# Minibinder edits against a ChlI/MoxR AAA lid domain

The target was the ChlI/MoxR AAA lid domain-containing protein from Planctomycetaceae bacterium.

Target sequence: MVKDILVEPQLLEYIAKIIVNTRENQFLYLGASPRASLALLTASKAFAAIRGRDFVTPEDIKEASYAVLRHRVMVSPEREMEGLTADEIIKQILETIEIPR

Starting binder sequence: HNEEEEEERIRRELRMELAKLVAEFLRLDYMIDRIERGEGESERSERRHRRLEKRFDEVNRMIMEVISALA

Structure prediction before any mutation:
């Protein structure tokens, strides 16, 4: 029997919202593809397991978001010239999306 | 060896293996994403993409197996 790390439905929704936001974000020339959802979920579960937990927290997802999304999104040339980085946009996205309690 | 000490050693080894697998997983994800976004349709690029996809699936499965062992 395969045991798994618990991911509450609200956190699955959070992951989906993050990915959708990268595709709709006006500061990004190119957003993340649907494959990023799998990568984010897998990385989040792995972070939880490494830390000795059998469940994912919002912090696991936030950390995974930087690792996964940093190179999957492309900052628009105009914003990049102003010094805006992918990490700053990812931070904004994570702060904008409300986490269910 | 007492059983508690042996179990802790095994879990530590599994966590180390998991960290290595995650690093490889993220590296593969990056390489596949770059191919899908920017490479043209060539036979060499297509073969590389398929090899990377196969390895990505393998590493994902290995991650899930290690997670199961830790649980």
């Amino acid at each position: 029997m395969v045991k798994d790390i618990l991911v509450e439905p609200q956190l699955l929704e959070y992951i989906a919202k993050i990915i959708v936001n990268t595709r709709e974000n006006q500061f990004l020339y190119l957003g993340a593809s649907p494959r990023a959802s799998l990568a984010l979920l897998t990385a989040s579960k792995a972070f939880a397991a490494i830390r000795g937990r059998d469940f994912v927290t919002p912090e696991d997802i936030k950390e995974a978001s930087y690792a996964v999304l940093r190179h999957r999104v492309m900052v628009s040339p105009e914003r990049e010239m102003e010094g805006l980085t992918a990490d700053e946009i990812i931070k904004q996205i994570l702060e904008t999306i409300e986490i269910p309690r | 060896h007492n059983e508690e000490e042996e179990e802790e050693r095994i879990r530590r080894e599994l966590r180390m293996e998991l960290a290595k697998l995650v690093a490889e997983f993220l590296r593969l994800d990056y390489m596949i994403d770059r191919i899908e976004r920017g490479e043209g349709e060539s036979e060499r690029s297509e073969r590389r993409h398929r090899r990377l996809e196969k390895r990505f699936d393998e590493v994902n499965r290995m991650i899930m197996e290690v997670i199961s062992a830790l649980a």

All structures and effects on binding described here came from computation, and none was measured in an experiment.

## R37Q

The R37Q mutant was predicted to bind about as well as the starting design. Arg37, in the binder's first helix, had rested against target Leu30 and Arg72 and hydrogen-bonded to the Arg72 backbone. Glutamine kept only the Leu30 contact, while binder Leu26 picked up target Val68 and binder Ile67 picked up target Ala46. The lost hydrogen bond was apparently dispensable or offset by these gains. The edit was not kept.

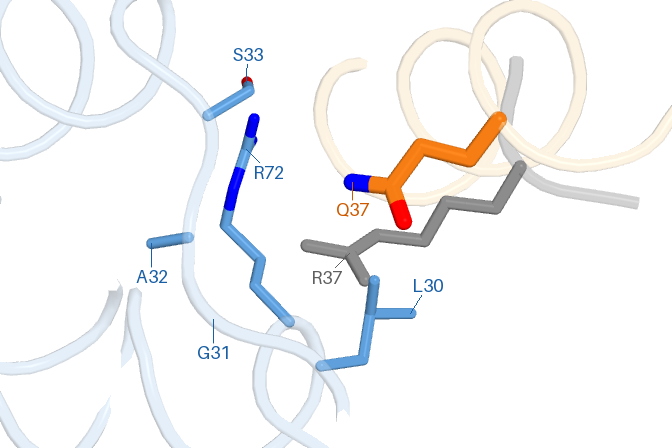
R37Q, with the old side chain in gray, the new one in orange, and target Leu30, Gly31, Ala32, Ser33 and Arg72 in blue. Dashes in these pictures mark polar contacts in a single prediction; the text goes by what most predictions agree on, which may be fewer bonds.

## E36D

Computed binding was essentially unchanged by E36D. Glu36, also in the first helix, had formed a salt bridge with target Arg35, which the shorter aspartate only grazed. That bridge seemed to matter little, perhaps because binder Glu53 also paired with Arg35 in the starting design. Glu36 stayed.

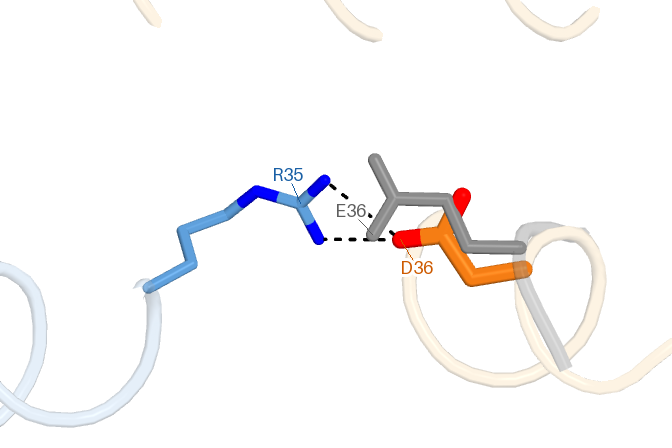
E36D beside target Arg35.

## R15L

R15L was predicted to weaken binding relative to the starting design. Arg15, early in the first helix, had lain against target Ile50. Leucine might seem a natural partner for isoleucine, but the mutant could not be placed reliably on the target, leaving no contacts to explain the result. The edit was dropped.

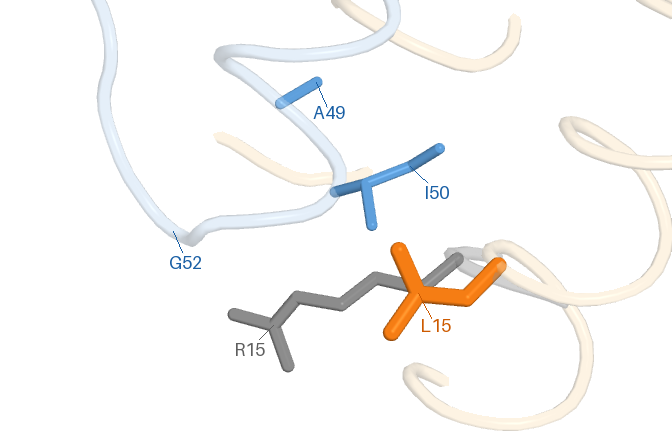
R15L with target Ala49, Ile50 and Gly52.

## L18N

Computed binding fell sharply with L18N. Leu18, about a turn further along the helix, had covered a nonpolar patch formed by target Ala46, Ala49 and Ile50. The mutant gave no dependable model of the complex. A likely cause was the polar amide of asparagine, which would shed water there without finding side chains to hydrogen-bond with. Leu18 was retained.

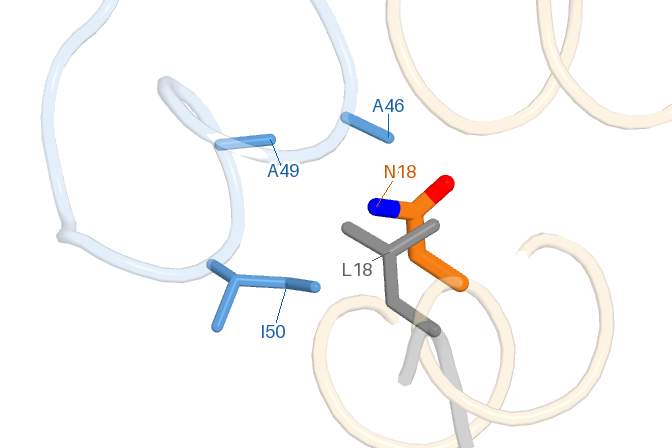
L18N at target Ala46, Ala49 and Ile50.

## F56Q

The F56Q mutant was predicted to bind more weakly than the starting design. Phe56, in the binder's second helix, had only brushed target Arg35, and the position of the mutant on the target was uncertain. So slight a contact did not explain the loss, although the aromatic ring may have helped support the binder's own helices. The edit was discarded.

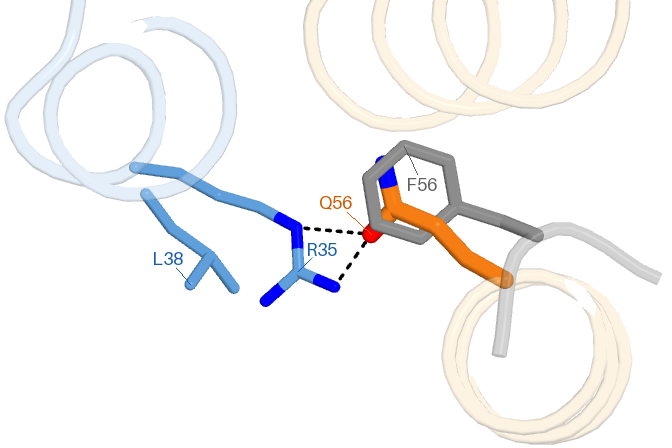
F56Q near target Arg35 and Leu38.

## S68I

S68I was computed to be unfavorable. Ser68, near the end of the second helix, had touched target Val2 and hydrogen-bonded to the backbone of target Lys3. No trustworthy arrangement emerged for the mutant. Isoleucine lacks the hydroxyl, and its branched bulk may have been hard to fit so close to the target's backbone. Serine remained.

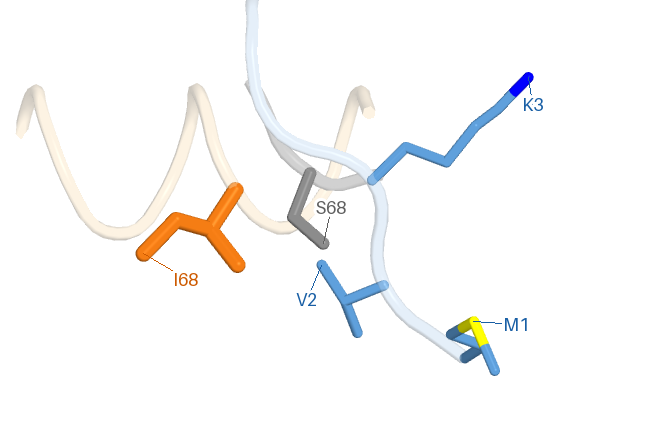
S68I next to target Met1, Val2 and Lys3.

## R15Y

With R15Y, computed binding went down. The edit replaced the flexible arginine lying on target Ile50 with a rigid aromatic ring, and the resulting complex was too uncertain to interpret. The starting design remained the best design so far.

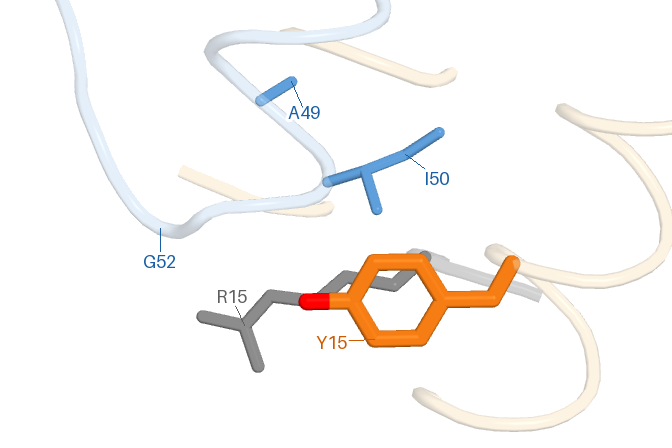
R15Y with target Ala49, Ile50 and Gly52.

## A71V

The A71V mutant was predicted to bind better than the starting design. Ala71, the binder's last residue, sat just beyond the second helix and touched target Lys3. Valine kept that contact and also reached target Asp54. Elsewhere, binder Leu26 met target Val68, and binder Asp29 gained a salt bridge with target Arg35. The extra methyl groups plausibly filled space at the edge of the interface, though the distant changes may also have contributed. This mutant became the best design so far.

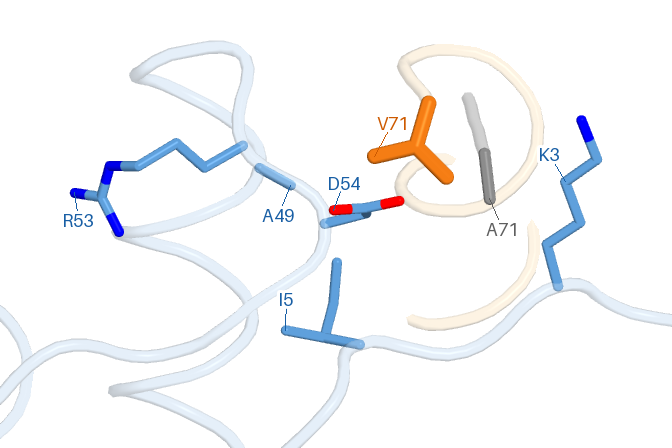
A71V among target Lys3, Ile5, Ala49, Arg53 and Asp54.

## R15I

Adding R15I to the A71V design left computed binding about level. In that design, Arg15 both lay against target Ile50 and hydrogen-bonded to its backbone. Isoleucine preserved the nonpolar contact without the hydrogen bond, and the bridge between binder Asp29 and target Arg35 disappeared. A positive charge thus seemed unnecessary at position 15, but the contacts did not reveal why isoleucine was tolerated when leucine had not been. The edit was not carried forward.

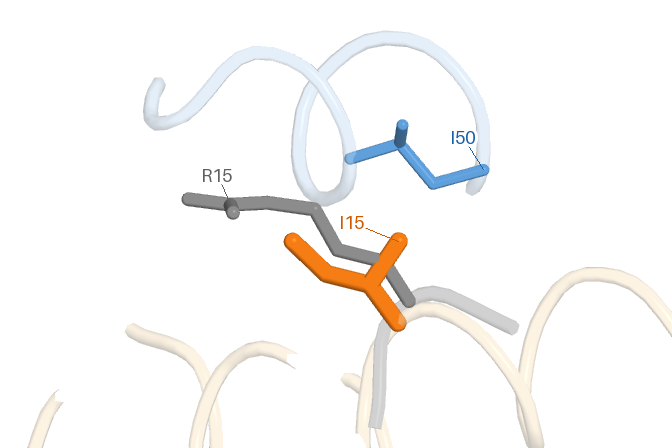
R15I against target Ile50.

## R15W

R15W was predicted to weaken binding greatly compared with the A71V design. Tryptophan replaced the arginine that had engaged both the side chain and backbone of target Ile50, and no reliable complex was obtained. Its large double ring may have been too bulky for the site. Arg15 was kept.

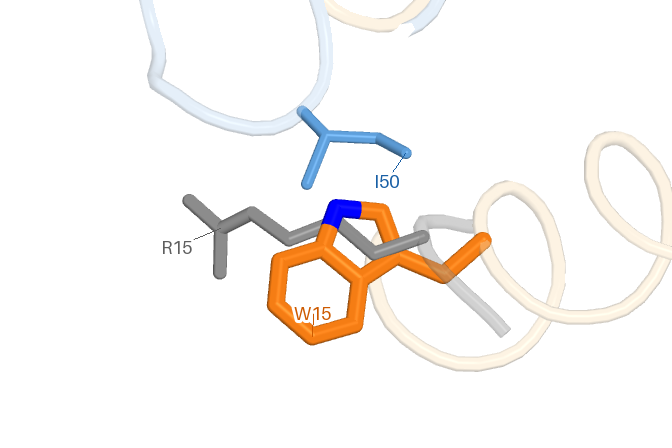
R15W beside target Ile50.

## L26F, F56Y and S68A

Together, L26F, F56Y and S68A made no clear difference to computed binding. In the first helix, Leu26 had contacted target Ala67 and Val68, whereas phenylalanine contacted Ala43 and Ala67. In the second, Tyr56 skimmed target Ala39 much as Phe56 had skimmed Arg35. Ala68 gave up serine's contact with target Val2 and its hydrogen bond to Lys3, which it now scarcely reached.

Binder Arg15 also lost its hydrogen bond to target Ile50, and binder Asp29 and Ile32 lost their interactions with target Arg35. Gains and losses could have cancelled, so no single edit could be judged harmless. None was kept.

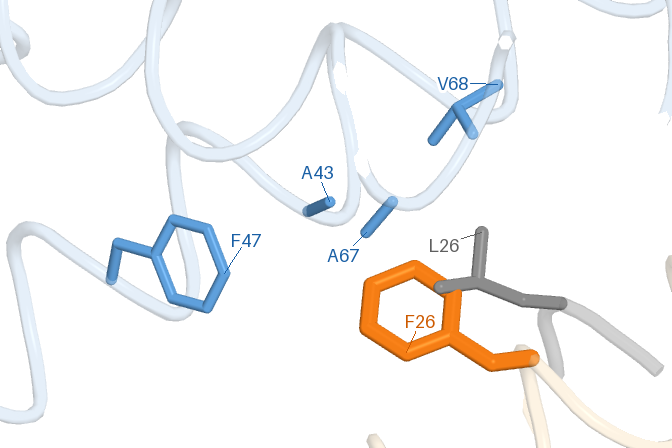
L26F with target Ala43, Phe47, Ala67 and Val68.

## R15F

The R15F mutant was predicted to bind worse than the A71V design. Phenylalanine could not reproduce arginine's hydrogen bond to the backbone of target Ile50, but neither could the tolerated isoleucine. With no credible model of the complex, a poor fit for aromatic rings was only an inference from this result and those for tyrosine and tryptophan. The edit was dropped.

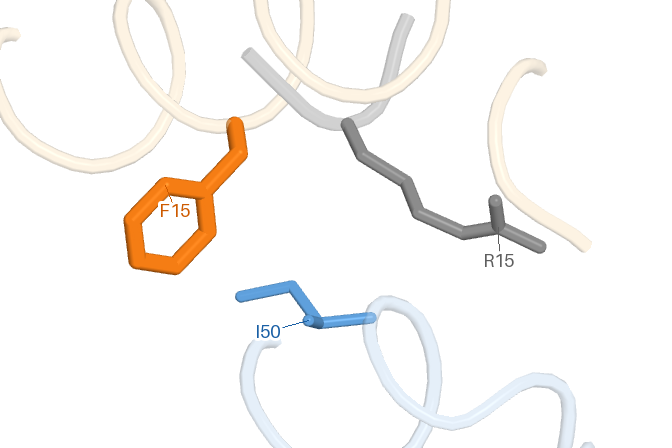
R15F next to target Ile50.

## D29Y

D29Y was predicted to strengthen binding substantially over the A71V design. Asp29, in the first helix, had formed salt bridges with target Arg35 and Arg72, plus a hydrogen bond to Arg72 involving backbone. Tyrosine instead settled against target Arg35, Ala36, Ala39, Val68 and His71.

Some neighboring interactions were lost: binder Leu26 with target Val68, binder Asp33 with target Arg72 (the packing contact), and the hydrogen bond from binder Arg37 to the target Gly31 backbone. The pocket was partly nonpolar despite its flanking arginines, so filling it with an uncharged side chain probably outweighed these losses. The mutant, carrying D29Y and A71V, became the best design so far.

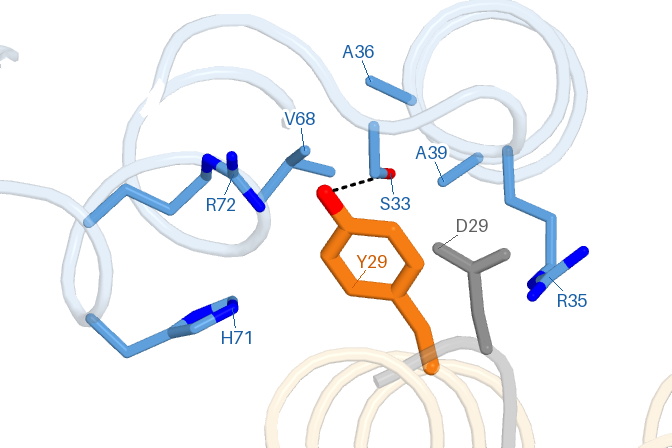
D29Y among target Ser33, Arg35, Ala36, Ala39, Val68, His71 and Arg72.

## L18A, Y29N and R37A

The mutant combining L18A, Y29N and R37A was predicted to bind more tightly than the best design so far. All three edits shrank side chains in the first helix. Ala18 kept leucine's contact with target Ile50 but lost Ala46, and unlike the earlier asparagine it stayed nonpolar. Asn29 covered less than tyrosine, retaining target Ala36 and Ala39, but added a hydrogen bond to target Arg72. Ala37 hardly touched target Leu30, on which Arg37 had rested, and removed a positive charge close to target Arg72.

Binder Val22 now met target Ala43 and Phe47, and binder Leu26 met target Ala39, while binder Val71 left target Asp54. Smaller side chains may have let the helix sit closer, and reduced charge repulsion may have helped, but no edit could be credited individually. All three were carried forward.

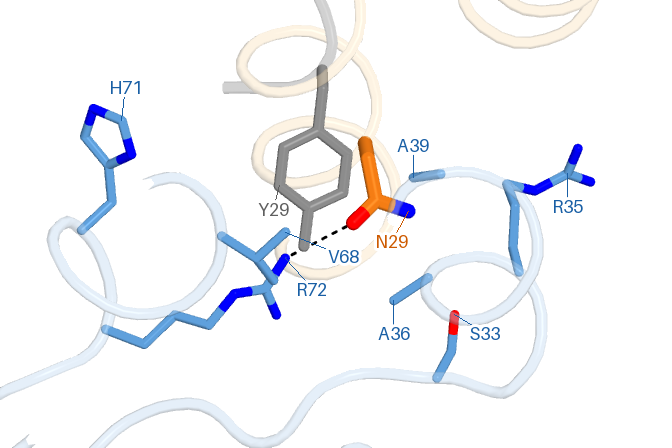
Y29N with target Ser33, Arg35, Ala36, Ala39, Val68, His71 and Arg72.

## I32M, E46R and V59L

Computed binding held roughly steady when I32M, E46R and V59L were added. Met32, in the first helix, lay against target Arg35 as isoleucine had. Positions 46 and 59, in the second helix, made no consistent target contact before or after.

Binder Asn29 moved its hydrogen bonding from target Arg72 to Arg35. Binder Asp33 gained a salt bridge with Arg35 and stopped packing against target Ser33 and Arg72. This looked like an even trade between the two arginines, and the edits were not kept.

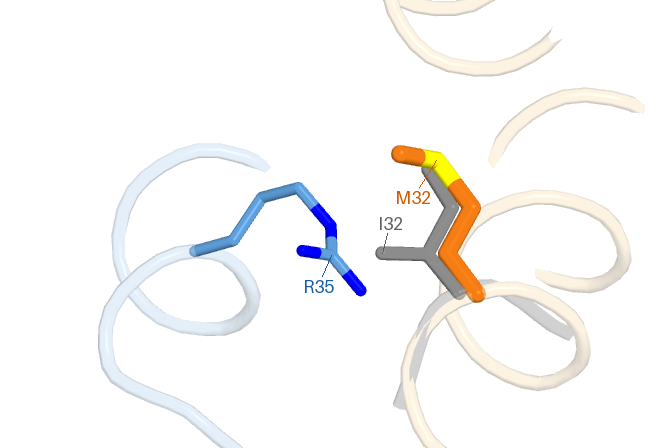
I32M against target Arg35.

## V22A

V22A was computed to be strongly unfavorable relative to the best design so far. Val22, midway along the first helix, had nestled against target Ala43 and Phe47, whereas alanine only grazed target Ala46. Binder Leu26 also lost target Ala39, binder Asn29 lost target Ala36, and binder Tyr30 lost its hydrogen bond to target Tyr29. Valine probably filled a nonpolar hollow and held the following turns in place. It was retained.

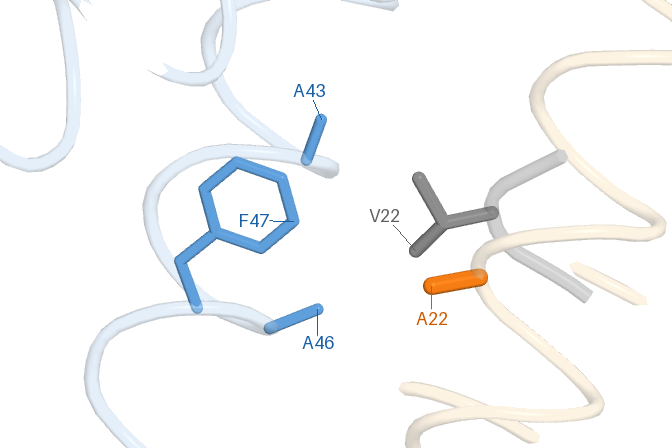
V22A with target Ala43, Ala46 and Phe47.

## The final design

The best design overall carried L18A, D29N, R37A and A71V. It was predicted to bind far better than the starting design, with a confidently modelled interface.

Final binder sequence: HNEEEEEERIRRELRMEAAKLVAEFLRLNYMIDRIEAGEGESERSERRHRRLEKRFDEVNRMIMEVISALV

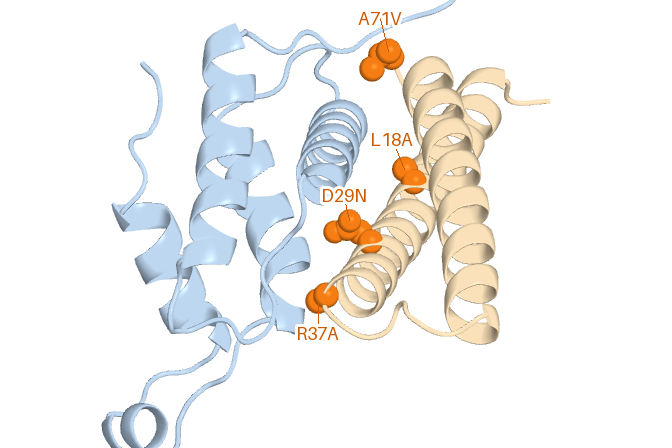
The final complex, with the target in pale blue, the binder in pale orange, and side chains that differ from the start as orange spheres.

## What the target wanted from a binder

The predictions favored nonpolar side chains along the target's alanine-rich helical surface. Binder Val22, on target Ala43 and Phe47, had the clearest support, while binder Phe25 and Leu26 covered the area around target Ala39. The second helix added Ile63, Ile67 and Leu70 along the stretch from target Thr42 to Ile50, plus a hydrogen bond from Asn60 to Thr42. Except for Leu26, these neighbors of Val22 were never edited.

At position 29, the predictions favored an uncharged residue reaching target Ala36 and Ala39, either tyrosine or, alongside Ala18 and Ala37, asparagine. Binder Asp33 and Glu53 supplied charge partners for target Arg72 and Arg35, whereas the salt bridge from Glu36 appeared dispensable. Near target Lys3, the favored arrangement was a small residue at 68 and valine at 71.

The computed results argued against leucine or aromatic rings at binder position 15, asparagine at 18, alanine at 22, glutamine in place of the ring at 56, and isoleucine at 68.